# Fitting a Nanobody to a Bacterial ABM Domain

How does a binder grip a mostly helical surface where prolines and aliphatic side chains lie among charged residues and exposed backbone? It has to cover the nonpolar groups without leaving polar ones stripped of water and short of partners. That is the problem posed by this site on a bacterial ABM domain-containing protein, and the binder here is a nanobody (VHH).

Target sequence: MILATTKVEDVSHFLDVFSTKGADKRAEHGSKGSTVFRDPNEADRVWVLFDWDEAGWAAFVSDPDVPPILKEAGHVGKPQAAQPAGTYRA

Starting nanobody sequence: QVQLQESGGGLVQPGGSLRLSCAASGFTFDDYVMSWVRQAPGEGREWVSSISDDGSSTYYADSVKGRFTIARDNVKNTLYLLMDSLKSDDTAVYYCARYNWDEYTSSWGQGTQVTVSS

In silico complex, binder last:
């Protein structure tokens, strides 16, 4: 699992690109699915939980066809991946 | 001005090998992640492999893992793709690419044709 966050110019437009061109590229790199959350305080921030391993994520962020898609989606800066802190039964 | 020039493509039989080269100029080569991307006739571009700026990390598409090797020579400013056990599905134009994360852009070479024909 990969948890990442980024600011975007417009959340609705981000989701349109994320669910189309973004989905095609994530699938190319082995992503099995994604869940998007809106930040409770920052209206322009989203959080994404990816069903992905670190190798697939690293390949995605190094694919030269990805940056134009992120630009079209309105990303502000590079997405930041969260560091794992633990996994629990409940 | 960023310039990327691929070479080493050609016609090869299934199971054969090729080594592609990409000569880079117009930028500080060892500051950038470099990639190979391919495009078969009538299809979109498919990411093949990437290598970190110092060469310490390499990444491969599942379709080429175990058969292709990406490498770089930061003294000669050259990127390589060693292709072994070639299959007909590997037939494509292969592009060398550098992406610029700060501008969300990428620079591409002109491509070199690889044809795997039985």
């Amino acid at each position: 699992m990969i948890l990442a966050t980024t600011k975007v110019e417009d959340v609705s437009h981000f989701l349109d690109v994320f669910s189309t061109k973004g989905a095609d590229k994530r699938a190319e790199h082995g992503s099995k699915g994604s869940t998007v959350f809106r930040d409770p305080n920052e209206a322009d921030r989203v959080w994404v939980l990816f069903d992905w391993d670190e190798a697939g994520w690293a390949a995605f962020v190094s694919d030269p066809d990805v940056p134009p898609i992120l630009k079209e989606a309105g990303h502000v800066g590079k997405p930041q991946a969260a560091q794992p802190a633990g996994t629990y039964r409940a | 001005q960023v310039q990327l020039q691929e070479s080493g493509g050609g016609l090869v039989q299934p199971g054969g090998s090729l080594r592609l080269s990409c000569a880079a100029s117009g930028f500080t080569f060892d500051d950038y992640v470099m990639s190979w991307v391919r495009q078969a006739p009538g299809e979109g571009r498919e990411w093949v492999s990437s290598i970190s700026d110092d060469g310490s990390s390499t990444y491969y598409a599942d379709s080429v893992k175990g058969r292709f090797t990406i490498a770089r020579d930061n003294v000669k400013n050259t990127l390589y793709l060693l292709m072994d056990s070639l299959k007909s599905d590997d037939t494509a134009v292969y592009y060398c690419a550098r992406y610029n994360w700060d501008e969300y852009t990428s620079s591409w070479g002109q491509g070199t044709q690889v044809t795997v024909s039985s």

All structures and binding outcomes here are computed, not measured. Numbering runs sequentially along each chain and follows no antibody scheme.

In the starting model, the nanobody's three CDR loops and several framework residues meet the target mainly between its Ala58 and Pro79. Each step introduces mutations into the template, meaning the best nanobody so far, and compares the variant with it.

## Step 1

After p.Ser35Trp + p.Ser50Asn + p.Trp101Asp, how well is this nanobody expected to bind?

Prediction: Probably far less well than before, so the template stays. In the template, Ser35 and Ser50 hydrogen-bond to the target's Ser62, while Trp101 lies against the target's Leu70, Lys78 and Pro79. The variant has no reliable pose. Crowding at the serine positions and loss of the indole surface are both plausible causes, but they cannot be separated here.

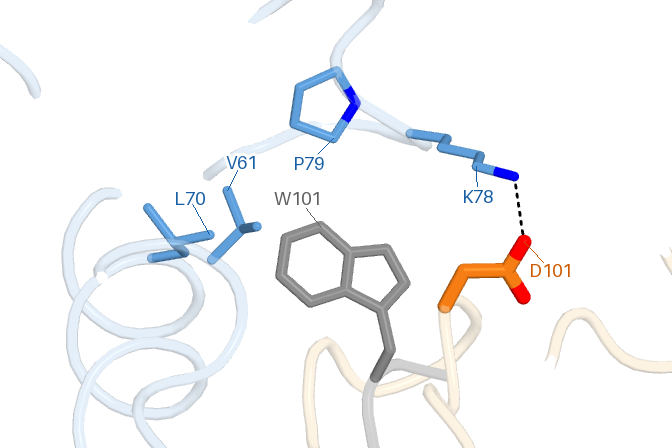
The binder's p.Trp101Asp is shown with the old side chain gray, the new one orange, and target residues Val61, Leu70, Lys78 and Pro79 blue. Dashes in these pictures mark polar contacts in a single prediction; the discussion ignores those that don't recur across predictions.

## Step 2

Is the p.Ala97Met variant predicted to bind less well than the template?

Prediction: Yes, less well, and it is set aside. Ala97, at the base of CDR3, rests its methyl group on the target's Pro64. With methionine, the nanobody cannot be placed with confidence, which suggests there is too little room for a long side chain.

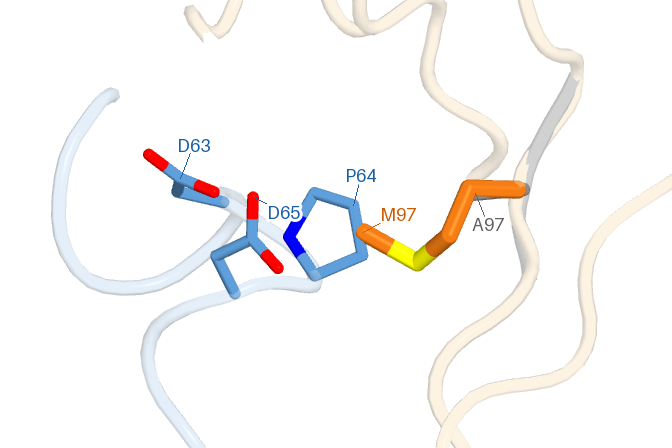
The p.Ala97Met variant is laid onto the template's pose beside target Asp63, Pro64 and Asp65.

## Step 3

Does p.Trp101Phe + p.Tyr104Gln + p.Ser106Leu give the target a stronger predicted partner?

Prediction: No, a weaker one, and the template is unchanged. Its Tyr104 touches the target's Pro67, Leu70, Lys71 and His75 and hydrogen-bonds to the backbone of Gly77. Its Ser106 packs against target Pro64 and bonds to that residue's backbone. Shrinking two CDR3 aromatics while enlarging the serine leaves the pose uncertain, with no single mutation clearly responsible.

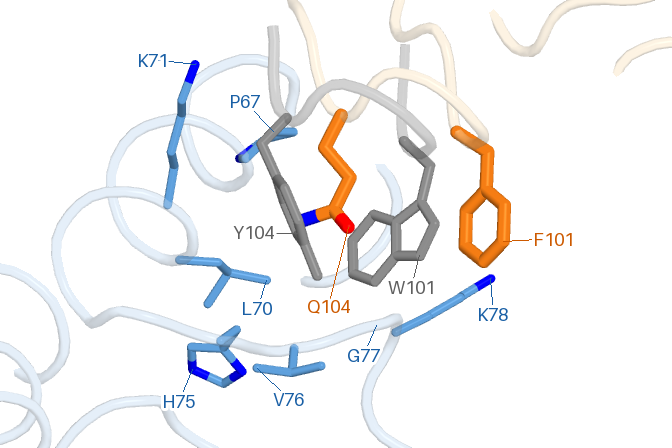
Mutations p.Tyr104Gln + p.Trp101Phe are overlaid on the template's pose near target Pro67, Leu70, Lys71 and Lys78.

## Step 4

Does the p.Ser35Val + p.Tyr104Asn + p.Ser106Tyr variant lose modelled affinity?

Prediction: Yes, affinity is lost, and the variant is dropped. The binder's Ser35 and Ser106 both touch the target's Pro64, and both become bulkier, while the ring at 104 gives way to a short amide. No dependable pose emerges. The variant may be too crowded around the proline, too sparse along the following helix, or both.

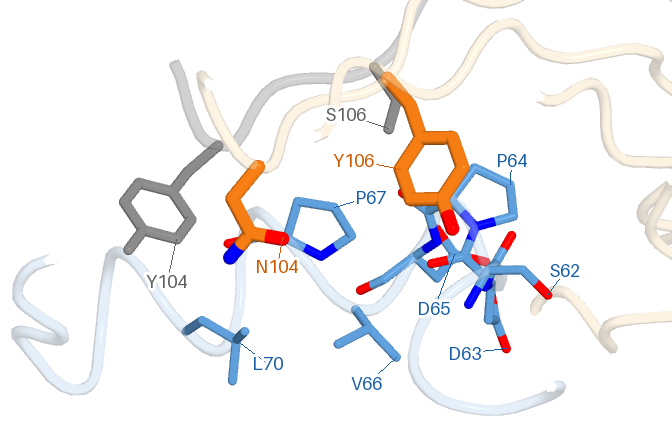
Mutations p.Tyr104Asn + p.Ser106Tyr are superimposed on the template's pose near target Pro64, Asp65, Pro67 and Leu70.

## Step 5

After p.Ser50Thr + p.Trp101Tyr + p.Tyr104Ile, how well is the nanobody expected to bind?

Prediction: Probably much less well, so none of these is kept. Ser50 in CDR2 normally bonds to both the side chain and the backbone of target Ser62. Threonine retains a hydroxyl but adds a methyl group, and the other mutations reduce the aromatic surface facing target Leu70. Without a trustworthy pose, the cause remains open.

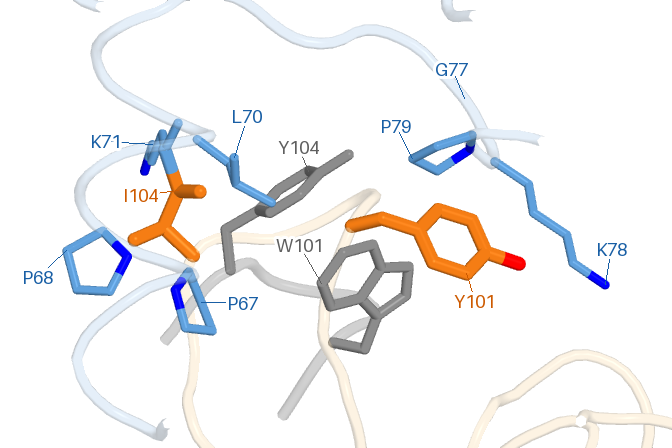
Mutations p.Tyr104Ile + p.Trp101Tyr appear with target Pro67, Leu70, Lys71, Lys78 and Pro79.

## Step 6

Is the p.Ser106Val variant expected to bind less well than the template?

Prediction: Yes, less well, and serine stays. The template's Ser106 both touches and hydrogen-bonds to target Pro64, whereas the valine variant finds no clear placement. Valine removes the hydroxyl and adds a branch close to the main chain. This step alone cannot tell which change matters.

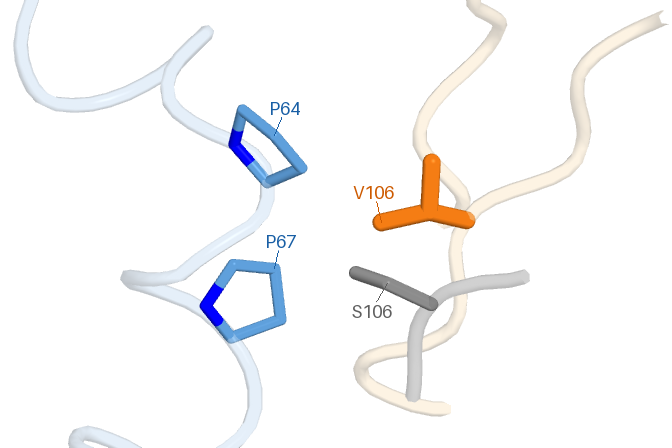
The p.Ser106Val mutation is shown beside target Pro64 and Pro67.

## Step 7

Does p.Trp101Tyr + p.Tyr104Ile + p.Thr105Val make a stronger partner in the model?

Prediction: No, a much weaker one, which is discarded. The binder's Thr105 only grazes target Pro67, while its Trp101 and Tyr104 make broad contacts. The variant's pose is unresolved. Step 5 shares the mutations at 101 and 104, so suspicion falls on that pair, although neither is tested alone.

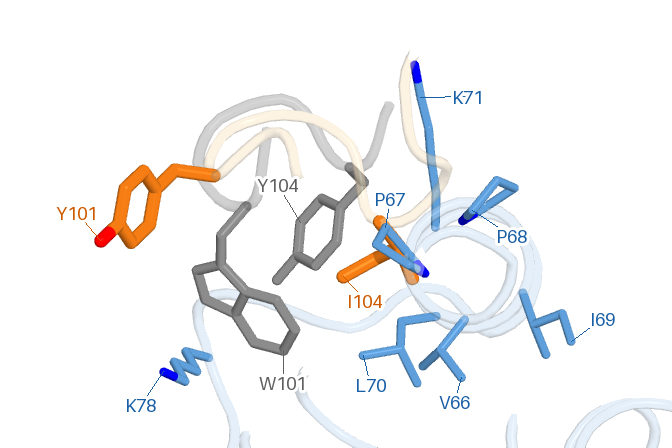
Mutations p.Tyr104Ile + p.Trp101Tyr are laid onto the template's pose near target Val66, Pro67, Leu70 and Lys78.

## Step 8

Does the p.Ser35Thr variant lose predicted affinity?

Prediction: Yes, a great deal, and the template stands. Ser35 in CDR1 bonds to the backbone of target Ser62 and sits against target Pro64. Threonine could offer the same hydrogen bond, yet no convincing complex forms. The likely reading is that this spot cannot accommodate even one extra methyl group.

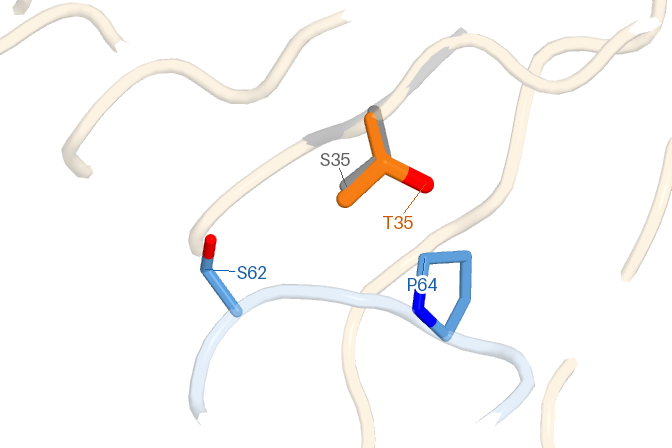
The p.Ser35Thr variant is overlaid on the template's pose beside target Ser62 and Pro64.

## Step 9

After p.Tyr104Leu, how well is the nanobody predicted to bind?

Prediction: Probably better than before, and this variant becomes the template. Leu104 keeps contact with the target's Leu70 and Lys71 but gives up Pro67, His75 and the hydrogen bond to Gly77. Meanwhile, the binder's Asp102 gains packing and a salt bridge with target Lys78. A fully nonpolar side chain may suit this patch, or the benefit may come from the loop settling differently.

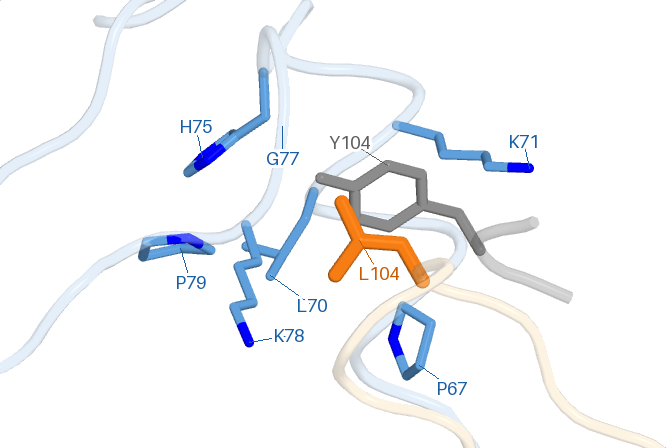
The p.Tyr104Leu mutation appears among target Pro67, Leu70, Lys71, His75, Gly77 and Lys78.

## Step 10

Is the p.Thr58Lys + p.Tyr99Val + p.Leu104Phe variant predicted to bind less well than the template?

Prediction: No, it binds better, and all three mutations carry forward. Phe104 reaches beyond the target's Leu70 and Lys71 to Pro67, His75, Val76 and Gly77. Val99 still touches target Pro64 and Pro67 but lacks tyrosine's hydrogen bond to the backbone of target Val61. The binder's Trp101 now bonds to that backbone and adds contacts with target Val66 and Pro67, while its Asp102 lets go of target Lys78.

Binder position 58 makes no lasting contact before or after. A smaller residue at 99 may let the tryptophan settle closer, but no mutation can take the credit alone.

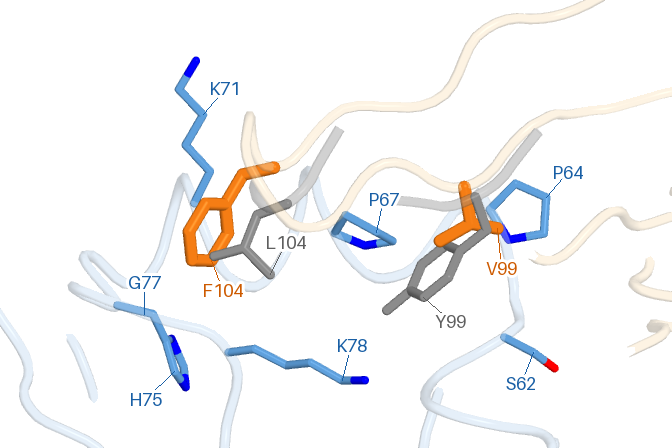
Mutations p.Leu104Phe + p.Tyr99Val are shown with target Ser62, Pro64, Pro67, Lys71 and His75.

## Step 11

Does p.Thr105Ser give the target a stronger predicted partner?

Prediction: Yes, a stronger partner, which becomes the template. Thr105 in CDR3 brushes the target's Pro67, and serine lightly touches both Pro67 and Pro68. Such faint contacts do not explain the gain.

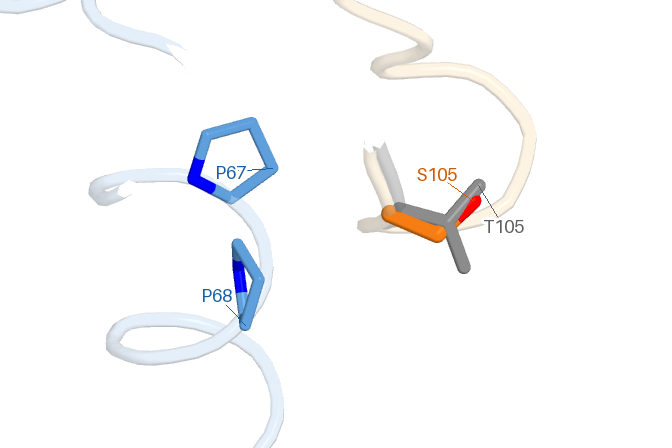
The p.Thr105Ser mutation is drawn beside target Pro67 and Pro68.

## Step 12

Does the p.Ser35Phe variant lose computed affinity?

Prediction: Yes, the loss is large, so serine is retained. Phenylalanine cannot reproduce the hydroxyl's bond to target Ser62, and it brings a bulky ring to the space beside target Pro64. The pose becomes unreliable. As with threonine, lack of room is the simplest inference.

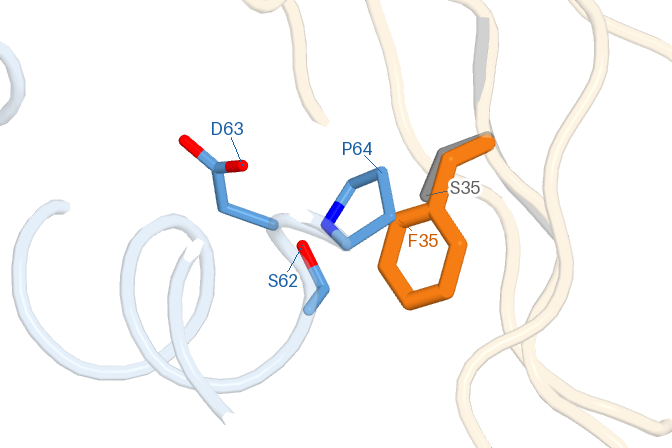
The p.Ser35Phe variant is superimposed on the template's pose beside target Ser62, Asp63 and Pro64.

## Step 13

After p.Ser50Asn + p.Ala97Leu + p.Ser106Val, how well is the nanobody expected to bind?

Prediction: Probably far less well, and the template stays. Its Ser50 bonds to target Ser62, and its Ala97 and Ser106 touch target Pro64. All three grow, and no credible pose remains. Crowding would agree with steps 2 and 6, though each mutation's share is unknown.

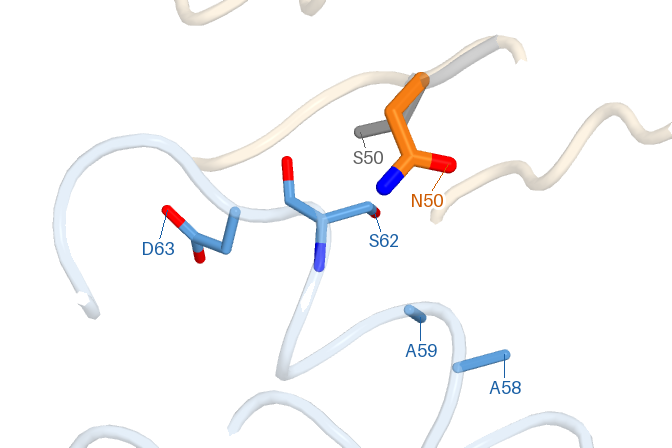
The p.Ser50Asn mutation is laid onto the template's pose near target Ala58, Ala59, Ser62 and Asp63.

## Step 14

Is the p.Phe104Gln variant modelled as binding less well than the template?

Prediction: Yes, far less well, so phenylalanine remains. The template's ring covers the target's Leu70, Lys71, His75, Val76 and Gly77. With glutamine, the complex is poorly defined. A flexible polar amide is costly to remove from water and probably cannot replace that nonpolar packing.

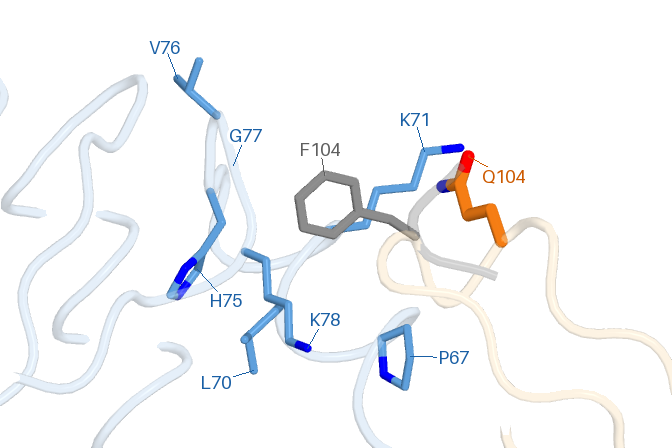
The p.Phe104Gln variant is overlaid on the template's pose among target Leu70, Lys71, His75, Val76 and Gly77.

## Step 15

Does p.Ser106Ala yield a stronger predicted partner than the template?

Prediction: No, an equivalent one, and the template keeps serine. Alanine still rests on target Pro64 but loses the hydrogen bond to its backbone. That bond therefore seems dispensable, which points to valine's bulk as the trouble in step 6.

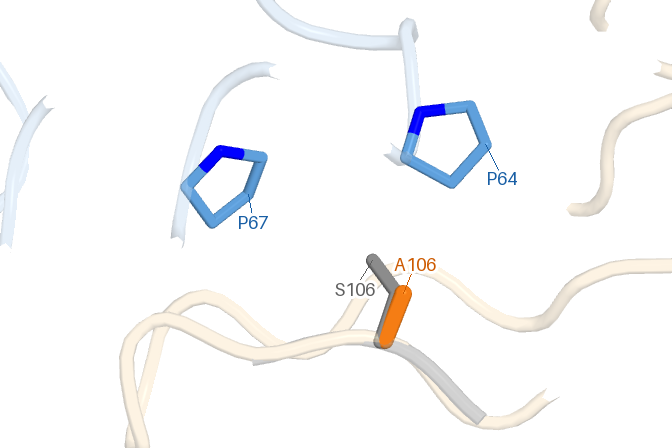
The p.Ser106Ala mutation appears beside target Pro64 and Pro67.

## Step 16

Does the p.Val99Leu variant lose modelled affinity?

Prediction: No, affinity is roughly preserved, and valine stays in the template. Val99 touches the target's Pro64, and leucine extends that contact to Ser62 and Asp63. The position appears to accept either aliphatic residue, with no evident reward for the extra reach.

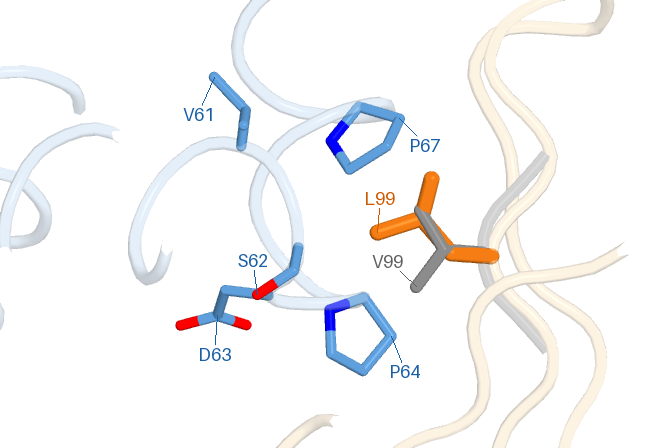
The p.Val99Leu mutation is shown with target Val61, Ser62, Asp63, Pro64 and Pro67.

## Step 17

After p.Lys58Arg + p.Val99Tyr + p.Phe104Tyr, how well is the nanobody predicted to bind?

Prediction: Probably much less well, so the variant is dropped. Tyr99 and Tyr104 restore hydrogen bonds to the target's backbone at Val61 and Gly77, respectively, while binder Arg58, like lysine, makes no persistent contact. However, the binder's Trp101 loses its packing against target Val66 and Pro67. The added bonds apparently fail to compensate for a poorer fit, although the three mutations are not separated.

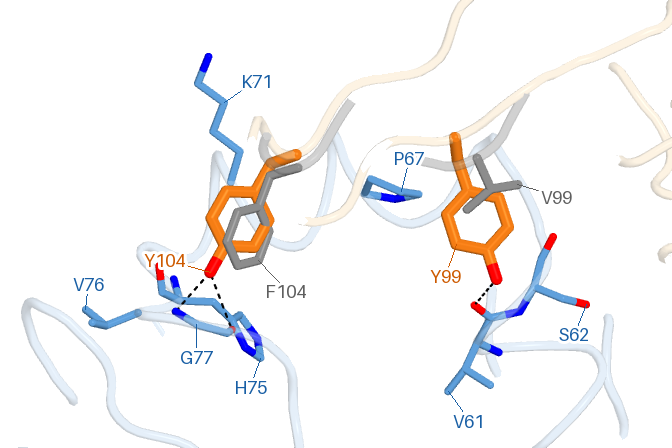
Mutations p.Phe104Tyr + p.Val99Tyr appear with target Val61, Ser62, Pro67, Lys71 and Gly77.

## Step 18

Is the p.Trp101Gln + p.Phe104Glu + p.Ser106Val variant expected to bind less well than the template?

Prediction: Yes, far less well, and the template holds. The two binder rings that cover target Leu70 and its neighbours become polar or charged, and valine again sits at 106, where serine meets target Pro64. No reliable pose is found. Lost nonpolar packing and local crowding may both contribute.

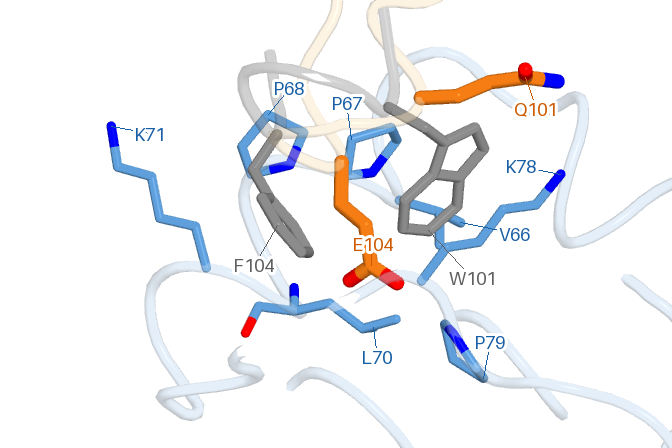
Mutations p.Phe104Glu + p.Trp101Gln are laid onto the template's pose near target Val66, Pro67, Leu70, Lys71 and Pro79.

## What this target wants from a binder

The best design in the series is the template from step 11, which carries p.Thr58Lys + p.Tyr99Val + p.Tyr104Phe + p.Thr105Ser relative to the start. It is predicted to bind far better than the starting nanobody, and its interface is modelled with confidence.

Final nanobody sequence: QVQLQESGGGLVQPGGSLRLSCAASGFTFDDYVMSWVRQAPGEGREWVSSISDDGSSKYYADSVKGRFTIARDNVKNTLYLLMDSLKSDDTAVYYCARVNWDEFSSSWGQGTQVTVSS

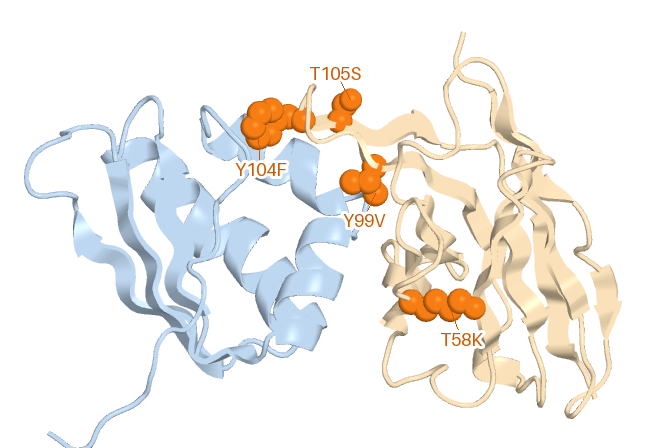
The whole final complex shows the target in pale blue and the binder in pale orange, with side chains that differ from the start as orange spheres.

The predictions favor small binder residues around the target's Ser62 and Pro64: serine at 35, alanine at 97, and serine or alanine at 106. Binder Ser50 also looks worth keeping, though it is only changed alongside other residues. The framework supports this region, with Val37 and Trp108 against target Pro64, Trp47 against target His29, Ala59 and Asp63, and Arg45 in a salt bridge with target Asp65. These framework positions are not varied, so their tolerance is unknown.

Around the target's Leu70 and the loop that follows, the predictions favor broad nonpolar surfaces from CDR3. The best combination has tryptophan at 101, phenylalanine at 104, valine or leucine at 99, and serine at 105, the last for reasons the contacts leave unclear.

They disfavor added bulk at binder positions 35, 97 and 106, a polar side chain at 104, and every tested combination that removes Trp101. They also give little reason to seek extra hydrogen bonds through tyrosines at 99 and 104 at the expense of close packing.